# Editing a nanobody against a RelE/ParE family toxin

The target is a type II toxin-antitoxin system RelE/ParE family toxin from unclassified Elusimicrobiota.

Target sequence: MWAIEYVHEAVKQLKSLPASDRRKVITKLEKTAETENPTLFPHVNFLAGKLKGFYRLRVSNIRVIFQMEHGSRTITVFTVLHRKNAYRKK

Starting nanobody, numbered sequentially along the chain: QVQLVESGGGLVQPGRSLRLSCAASGYTFEFYGMAWYRQAPGKQRELVASISVDGSTTYADSVKGRFTISRDNGKNTVYLQMNSLKPEDTAVYYCNVKYTNYWGQGTQVTVSS

Here is the predicted structure of the unmutated complex.
Amino acid sequence: MWAIEYVHEAVKQLKSLPASDRRKVITKLEKTAETENPTLFPHVNFLAGKLKGFYRLRVSNIRVIFQMEHGSRTITVFTVLHRKNAYRKK
Amino acid sequence: QVQLVESGGGLVQPGRSLRLSCAASGYTFEFYGMAWYRQAPGKQRELVASISVDGSTTYADSVKGRFTISRDNGKNTVYLQMNSLKPEDTAVYYCNVKYTNYWGQGTQVTVSS
């Protein structure tokens, strides 16, 4: 089982979601943390390029960006954004 | 700094009730599930009840139908209502933030005639 932590920005982003979406994200993160290897959990993908070393979990239309610290077995959540908002560039 | 402070333990007769409280601070309470564990002398710590962020609950078989976990996000507090207490419920009870290593100090519950 993995521990779960949220950086300050992720806390702000989670608070800005509708309550139902926030519960879905947190519930899915909990299920991911219960697996022996979160990198094999459904809808988890390893990221490349500028985000090398990060993983993405998809929850409906929400993207969750996180890292894994194997020594402490900790999932650290960095970003929680709607798919459309994560794609928009302005 | 995360703080979890349990209260409400005590000495009671079999068949009576107690209500435990765990006041939490230092983190975003509503982002985490909460759990109660207990540890009797000479035994390993065991899960008693848990409550997830969506409100779903789990219970150890030995306490089902007698114990109820609940939470109040407005007060950052989780509760354990313990009814029909038995001598085998005697233990130190700890609250825990699920998927973390944050634990309370524990509160003693003693059920004895």

Every structure and outcome here is a computer prediction, and none has been checked in the laboratory.

## The CDR loops and the target's N-terminal strand

Binder Y32 hydrogen-bonds to the target's I4 backbone and rests against Y6, while binder D54 grazes target R23 and T27. How does the starting design fare with Y to I at position 32 and D to E at position 54?

Prediction: Predicted affinity falls sharply, and no reliable binding arrangement emerges. Isoleucine lacks tyrosine's ring and hydroxyl, but either edit could be responsible.

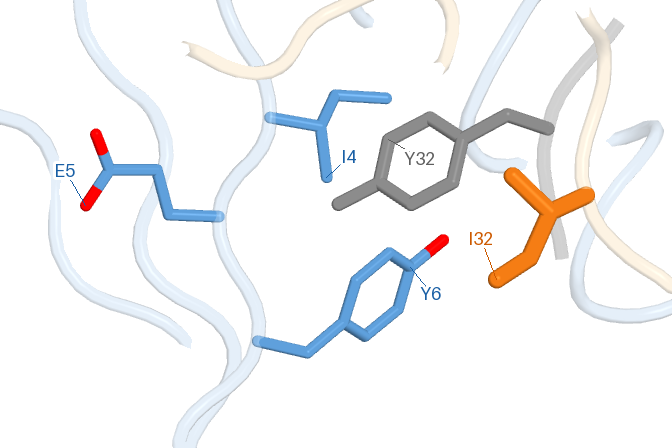
Y to I at position 32 beside target I4, E5 and Y6, with the old side chain gray, the new orange and target residues blue. Dashes in these pictures mark polar contacts in a single prediction; a bond that most other predictions lack is treated as absent in the text.

Binder S52, in CDR2, only brushes target E30. What does S to W at position 52 do?

Prediction: The edit is predicted to boost binding greatly, and this design becomes the incumbent, the best so far. W52 also just brushes target E30, so the contacts do not explain the gain.

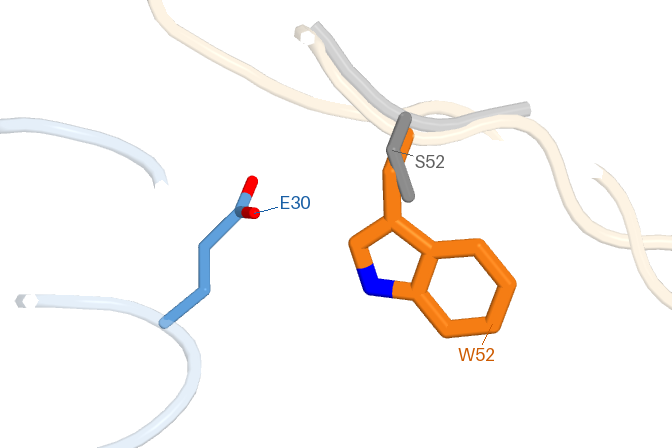
S to W at position 52 near target E30.

Binder Y99, in CDR3, lies against target M1, I4, E30, A33 and E34, hydrogen-bonding to E34 and pairing backbones with I4. What follows from Y to F at position 99 with Y to R at position 32, the I4 and Y6 contact?

Prediction: The pair is expected to hurt badly. R32 keeps tyrosine's contacts and F99 loses only the E34 bond. Binder F31 leaves target Y6, while binder G33 and W52 gain contacts with target E30 and E34, respectively. Neither edit can be singled out.

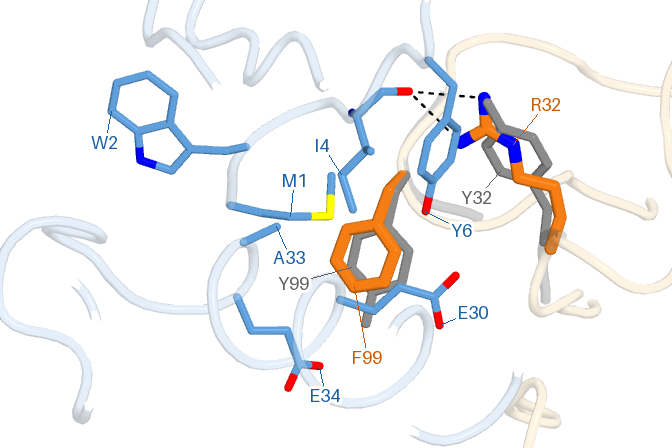
Y to F at position 99 and Y to R at position 32, with target I4, Y6, E30 and E34.

Binder V53 sits against target I26, and Y99 covers M1 and I4. What if both become charged, through V to R at position 53 and Y to K at position 99?

Prediction: This is predicted to be strongly deleterious, leaving no dependable model of the complex. Charges probably suit these greasy contacts poorly, despite the target's nearby glutamates.

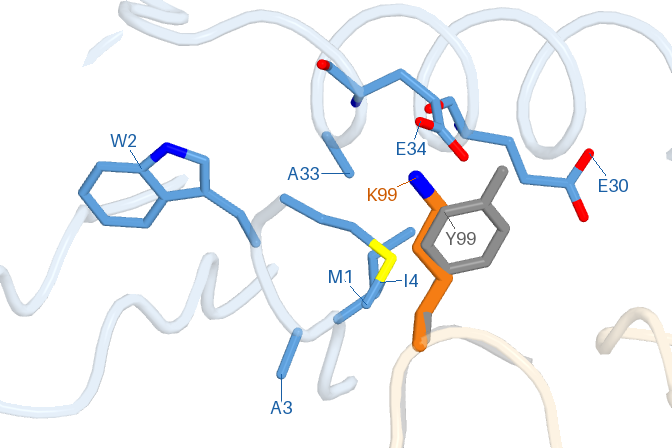
Y to K at position 99, overlaid on the earlier pose near target M1, I4, E30 and E34.

Can Y to M at position 32, alone, replace the tyrosine's contacts with target I4 and Y6?

Prediction: Predicted affinity falls steeply, and the binder's placement becomes uncertain. This edit isolates position 32, suggesting that a flexible hydrophobic chain cannot stand in for tyrosine's flat, polar-tipped ring.

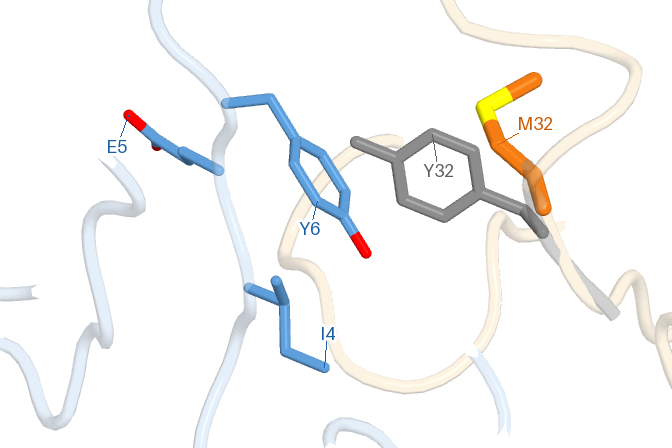
Y to M at position 32 beside target I4, E5 and Y6.

## The helical face and the strand beside it

Binder F31, in CDR1, nestles among target Y6, V11, L14, K15, R22 and I26. How does F to R at position 31 compare with the incumbent?

Prediction: It is predicted to diminish binding severely, with no convincing docked structure. Arginine likely clashes chemically with a hydrophobic patch bordered by positive K15 and R22.

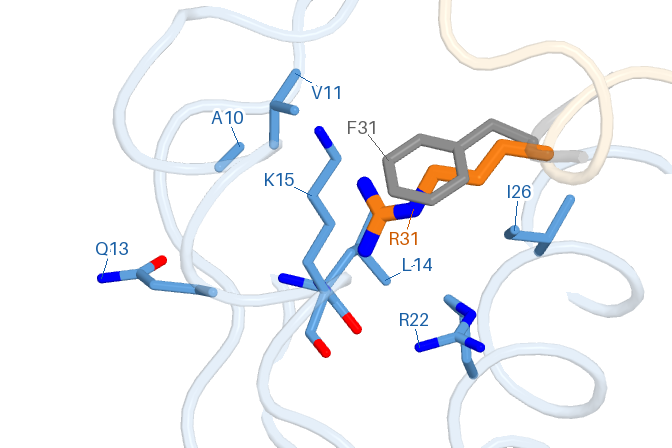
F to R at position 31, overlaid on the earlier pose near target V11, L14, K15, R22 and I26.

Binder E30 skims target I26, whereas Y99 reaches from target M1 to E34. What comes of E to R at position 30 with Y to G at position 99?

Prediction: The design is expected to hurt binding greatly and yields no trustworthy pose. Glycine removes the whole packing side chain, a plausible cause, though the charge reversal may contribute.

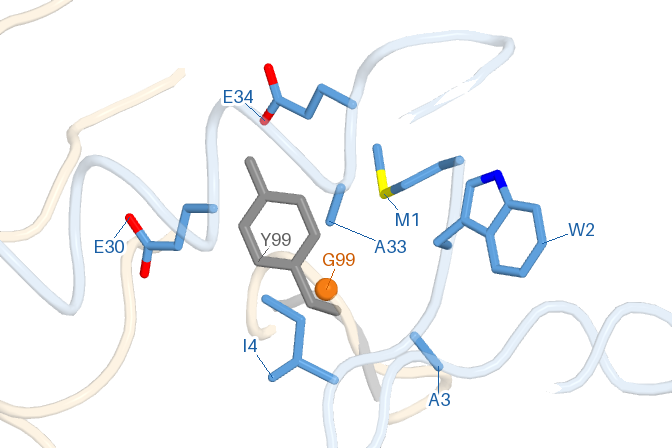
Y to G at position 99 near target M1, I4, E30 and E34.

Binder G33 lightly touches target E30, which Y99 also contacts. What about G to E at position 33 with Y to M at position 99?

Prediction: Predicted affinity falls a long way. M99 keeps the packing and backbone pairing but loses the E34 bond, and binder E33 puts a negative charge beside target E30. That repulsion may outweigh new contacts, which include a salt bridge from binder E30 to target K15 and a hydrogen bond from W52 to target E30.

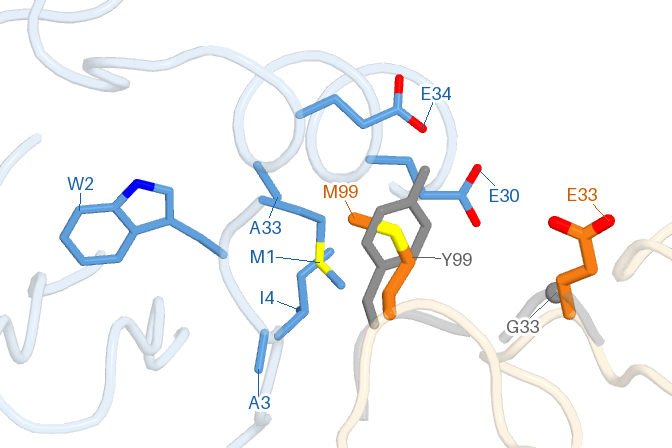
Y to M at position 99 and G to E at position 33, with target M1, I4, E30 and E34.

Binder W52 grazes target E30, and Y99 bonds to target E34. How do the aromatic swaps W to F at position 52 and Y to W at position 99 fare?

Prediction: Together they are predicted to be highly deleterious, and the complex is no longer modelled reliably. Tryptophan may be too bulky at 99, or missed at 52.

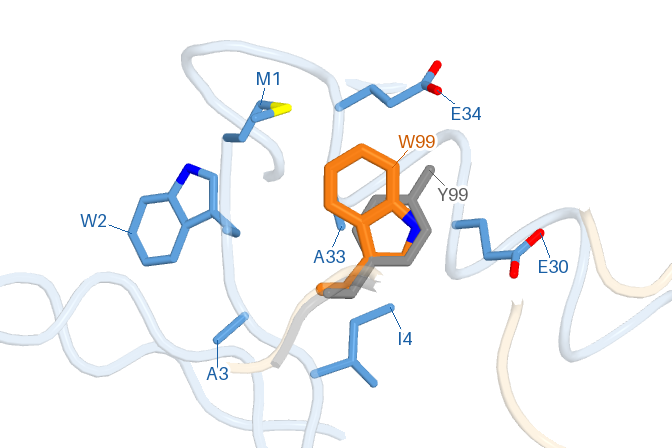
Y to W at position 99 near target M1, I4, E30 and E34.

Binder F31 covers the patch around target L14, and D54 brushes target R23 and T27. What happens with F to T at position 31 and D to N at position 54?

Prediction: These edits are predicted to diminish binding greatly, with no clear placement for the binder. Threonine is probably too small and polar for the patch, although losing aspartate's charge may also matter.

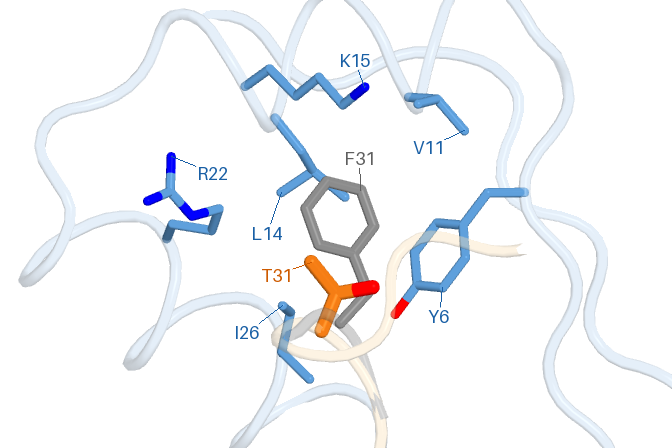
F to T at position 31, overlaid on the earlier pose near target Y6, V11, L14 and I26.

Binder W52 makes only glancing contact with target E30. What does W to I at position 52 do alone?

Prediction: It is expected to hurt, though less drastically than the preceding losses. I52 makes the same faint contact, so tryptophan's advantage over isoleucine and serine remains unexplained.

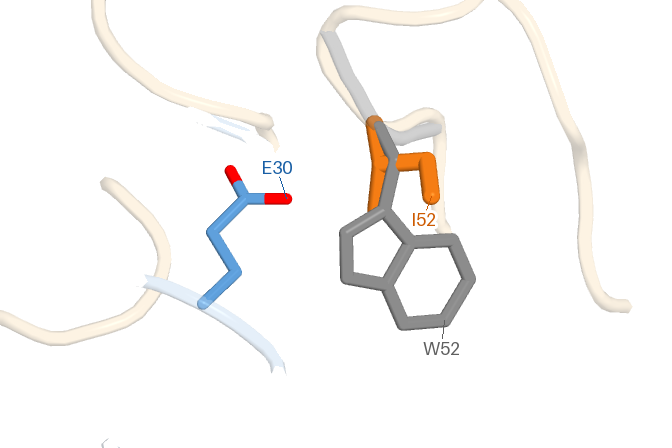
W to I at position 52 near target E30.

Binder Y32 bonds to the target's I4 backbone, and Y99 to target E34. What results from Y to F at position 32 with Y to T at position 99?

Prediction: Predicted affinity drops sharply, without a credible bound structure. One position loses its hydroxyl and the other its ring, and their effects cannot be separated.

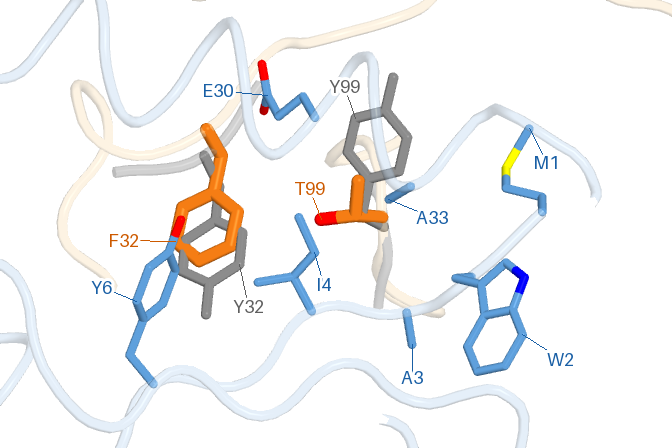
Y to T at position 99 and Y to F at position 32, with target M1, I4, Y6 and E30.

## CDR1 and CDR3 across the binding surface

Binder F31 lies among target Y6, V11, L14, K15, R22 and I26, while N101 has no lasting target contact. How do F to L at position 31 and N to H at position 101 fare?

Prediction: The pair is predicted to be beneficial, giving a new incumbent. L31 keeps every neighbor except K15, H101 brushes target A3 and S72, and binder T28 settles against target V11. Leucine suggests the patch needs hydrophobic bulk but not necessarily a ring, though neither edit earns sole credit.

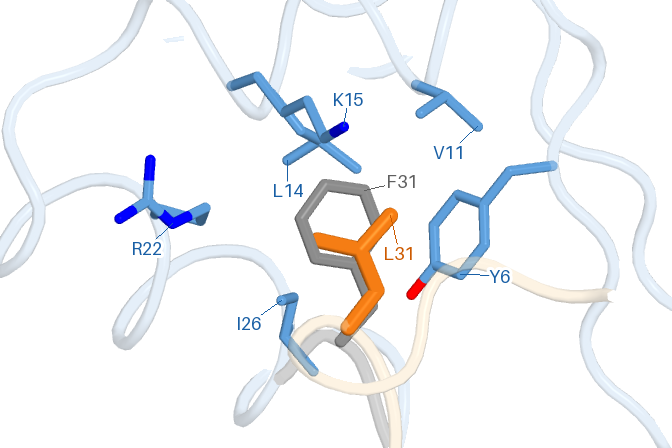
F to L at position 31 among target Y6, V11, L14, K15, R22 and I26.

Binder G33 skims target E30, and Y99 hydrogen-bonds to target E34. What do G to S at position 33 and Y to F at position 99 do?

Prediction: They are expected to help, and both carry forward into the incumbent. S33 hydrogen-bonds to target E30, while F99 keeps the packing and backbone pairing. The E34 bond disappears, as does binder Y32's bond to I4, so neither seems essential here. Serine plausibly suits the carboxylate, and F99's presence casts suspicion on R32 in the earlier loss.

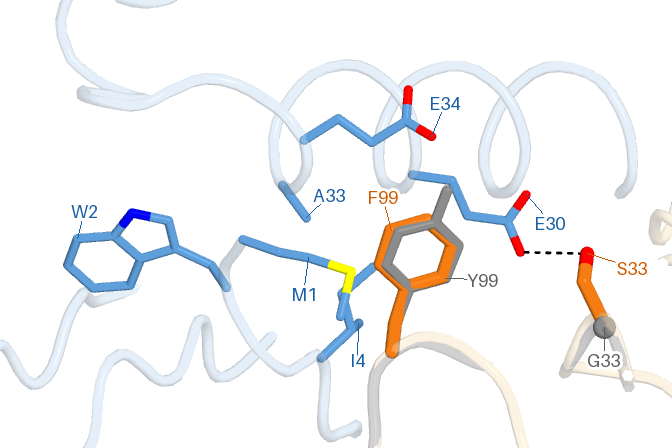
Y to F at position 99 and G to S at position 33, with target M1, I4, E30 and E34.

Binder T28 rests on target V11 and K15, and Y32 on target Y6. What follows from T to Y at position 28 with Y to D at position 32?

Prediction: This is predicted to diminish binding heavily, leaving the pose unresolved. Aspartate probably cannot replace the ring against Y6, and Y28 may add crowding.

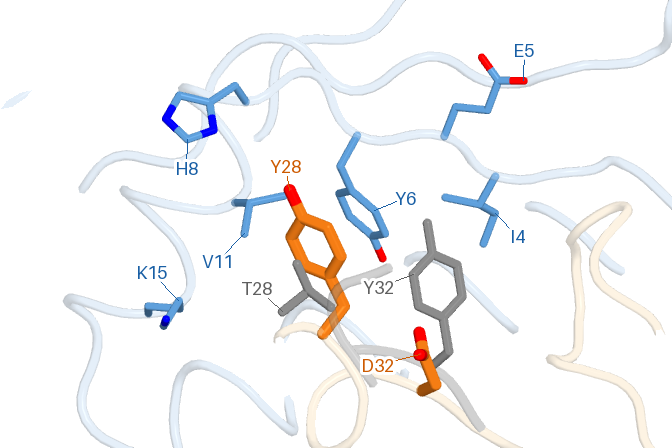
T to Y at position 28 and Y to D at position 32, with target Y6, V11 and K15.

Binder E30 now grazes target K15, and F99 lies against target M1, I4, E30, A33 and E34. What about E to H at position 30 with F to L at position 99?

Prediction: Predicted affinity falls markedly. H30 meets target R22, but L99 no longer reaches A33 or E34, and binder T28 and L31 both lose target V11. Thinner packing at both sites is a likely cause.

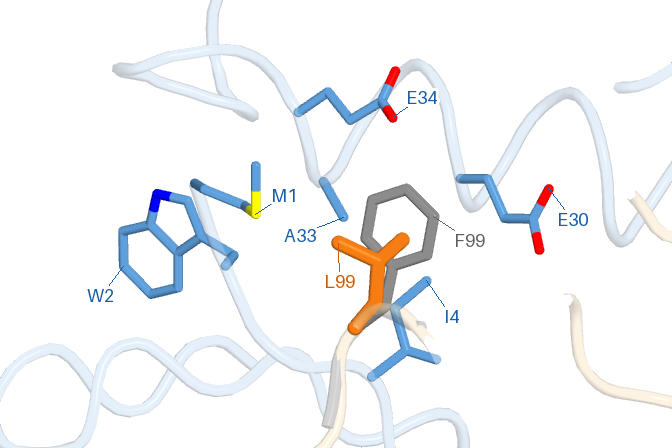
F to L at position 99 near target M1, I4, E30, A33 and E34.

## What the target wants

The best design carries L31, S33, W52, F99 and H101. Its interface is modelled confidently, and it is predicted to bind far better than the start.

Its sequence: QVQLVESGGGLVQPGRSLRLSCAASGYTFELYSMAWYRQAPGKQRELVASIWVDGSTTYADSVKGRFTISRDNGKNTVYLQMNSLKPEDTAVYYCNVKFTHYWGQGTQVTVSS

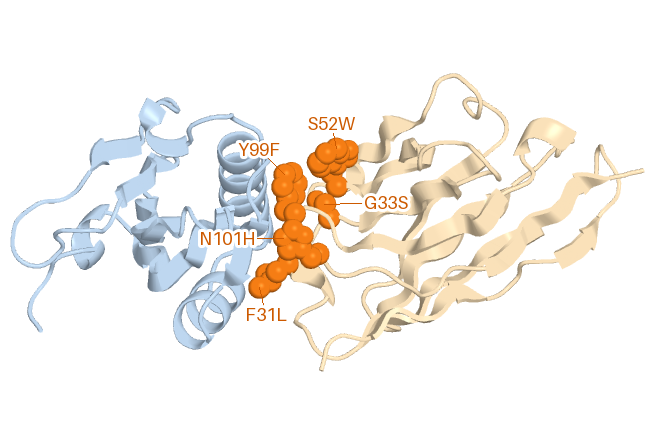
The final complex, with the target pale blue, the binder pale orange and side chains that differ from the start as orange spheres.

The predictions favor two hydrophobic anchors on the binder. Position 31 takes leucine or phenylalanine against target V11, L14, R22 and I26. Position 99 takes phenylalanine or tyrosine over target M1, I4, E30, A33 and E34, pairing its backbone with I4.

Around these, they favor tyrosine at 32 against target Y6, a small hydrogen-bond donor such as serine at 33 facing target E30, and tryptophan at 52, despite its slight contact. Binder T28 and V53 add packing on target V11 and I26, respectively.

They disfavor arginine at 31 and methionine at 32. On less direct evidence from paired edits, they also disfavor other replacements of Y32, a negative charge at 33, and tryptophan or non-aromatic side chains at 99.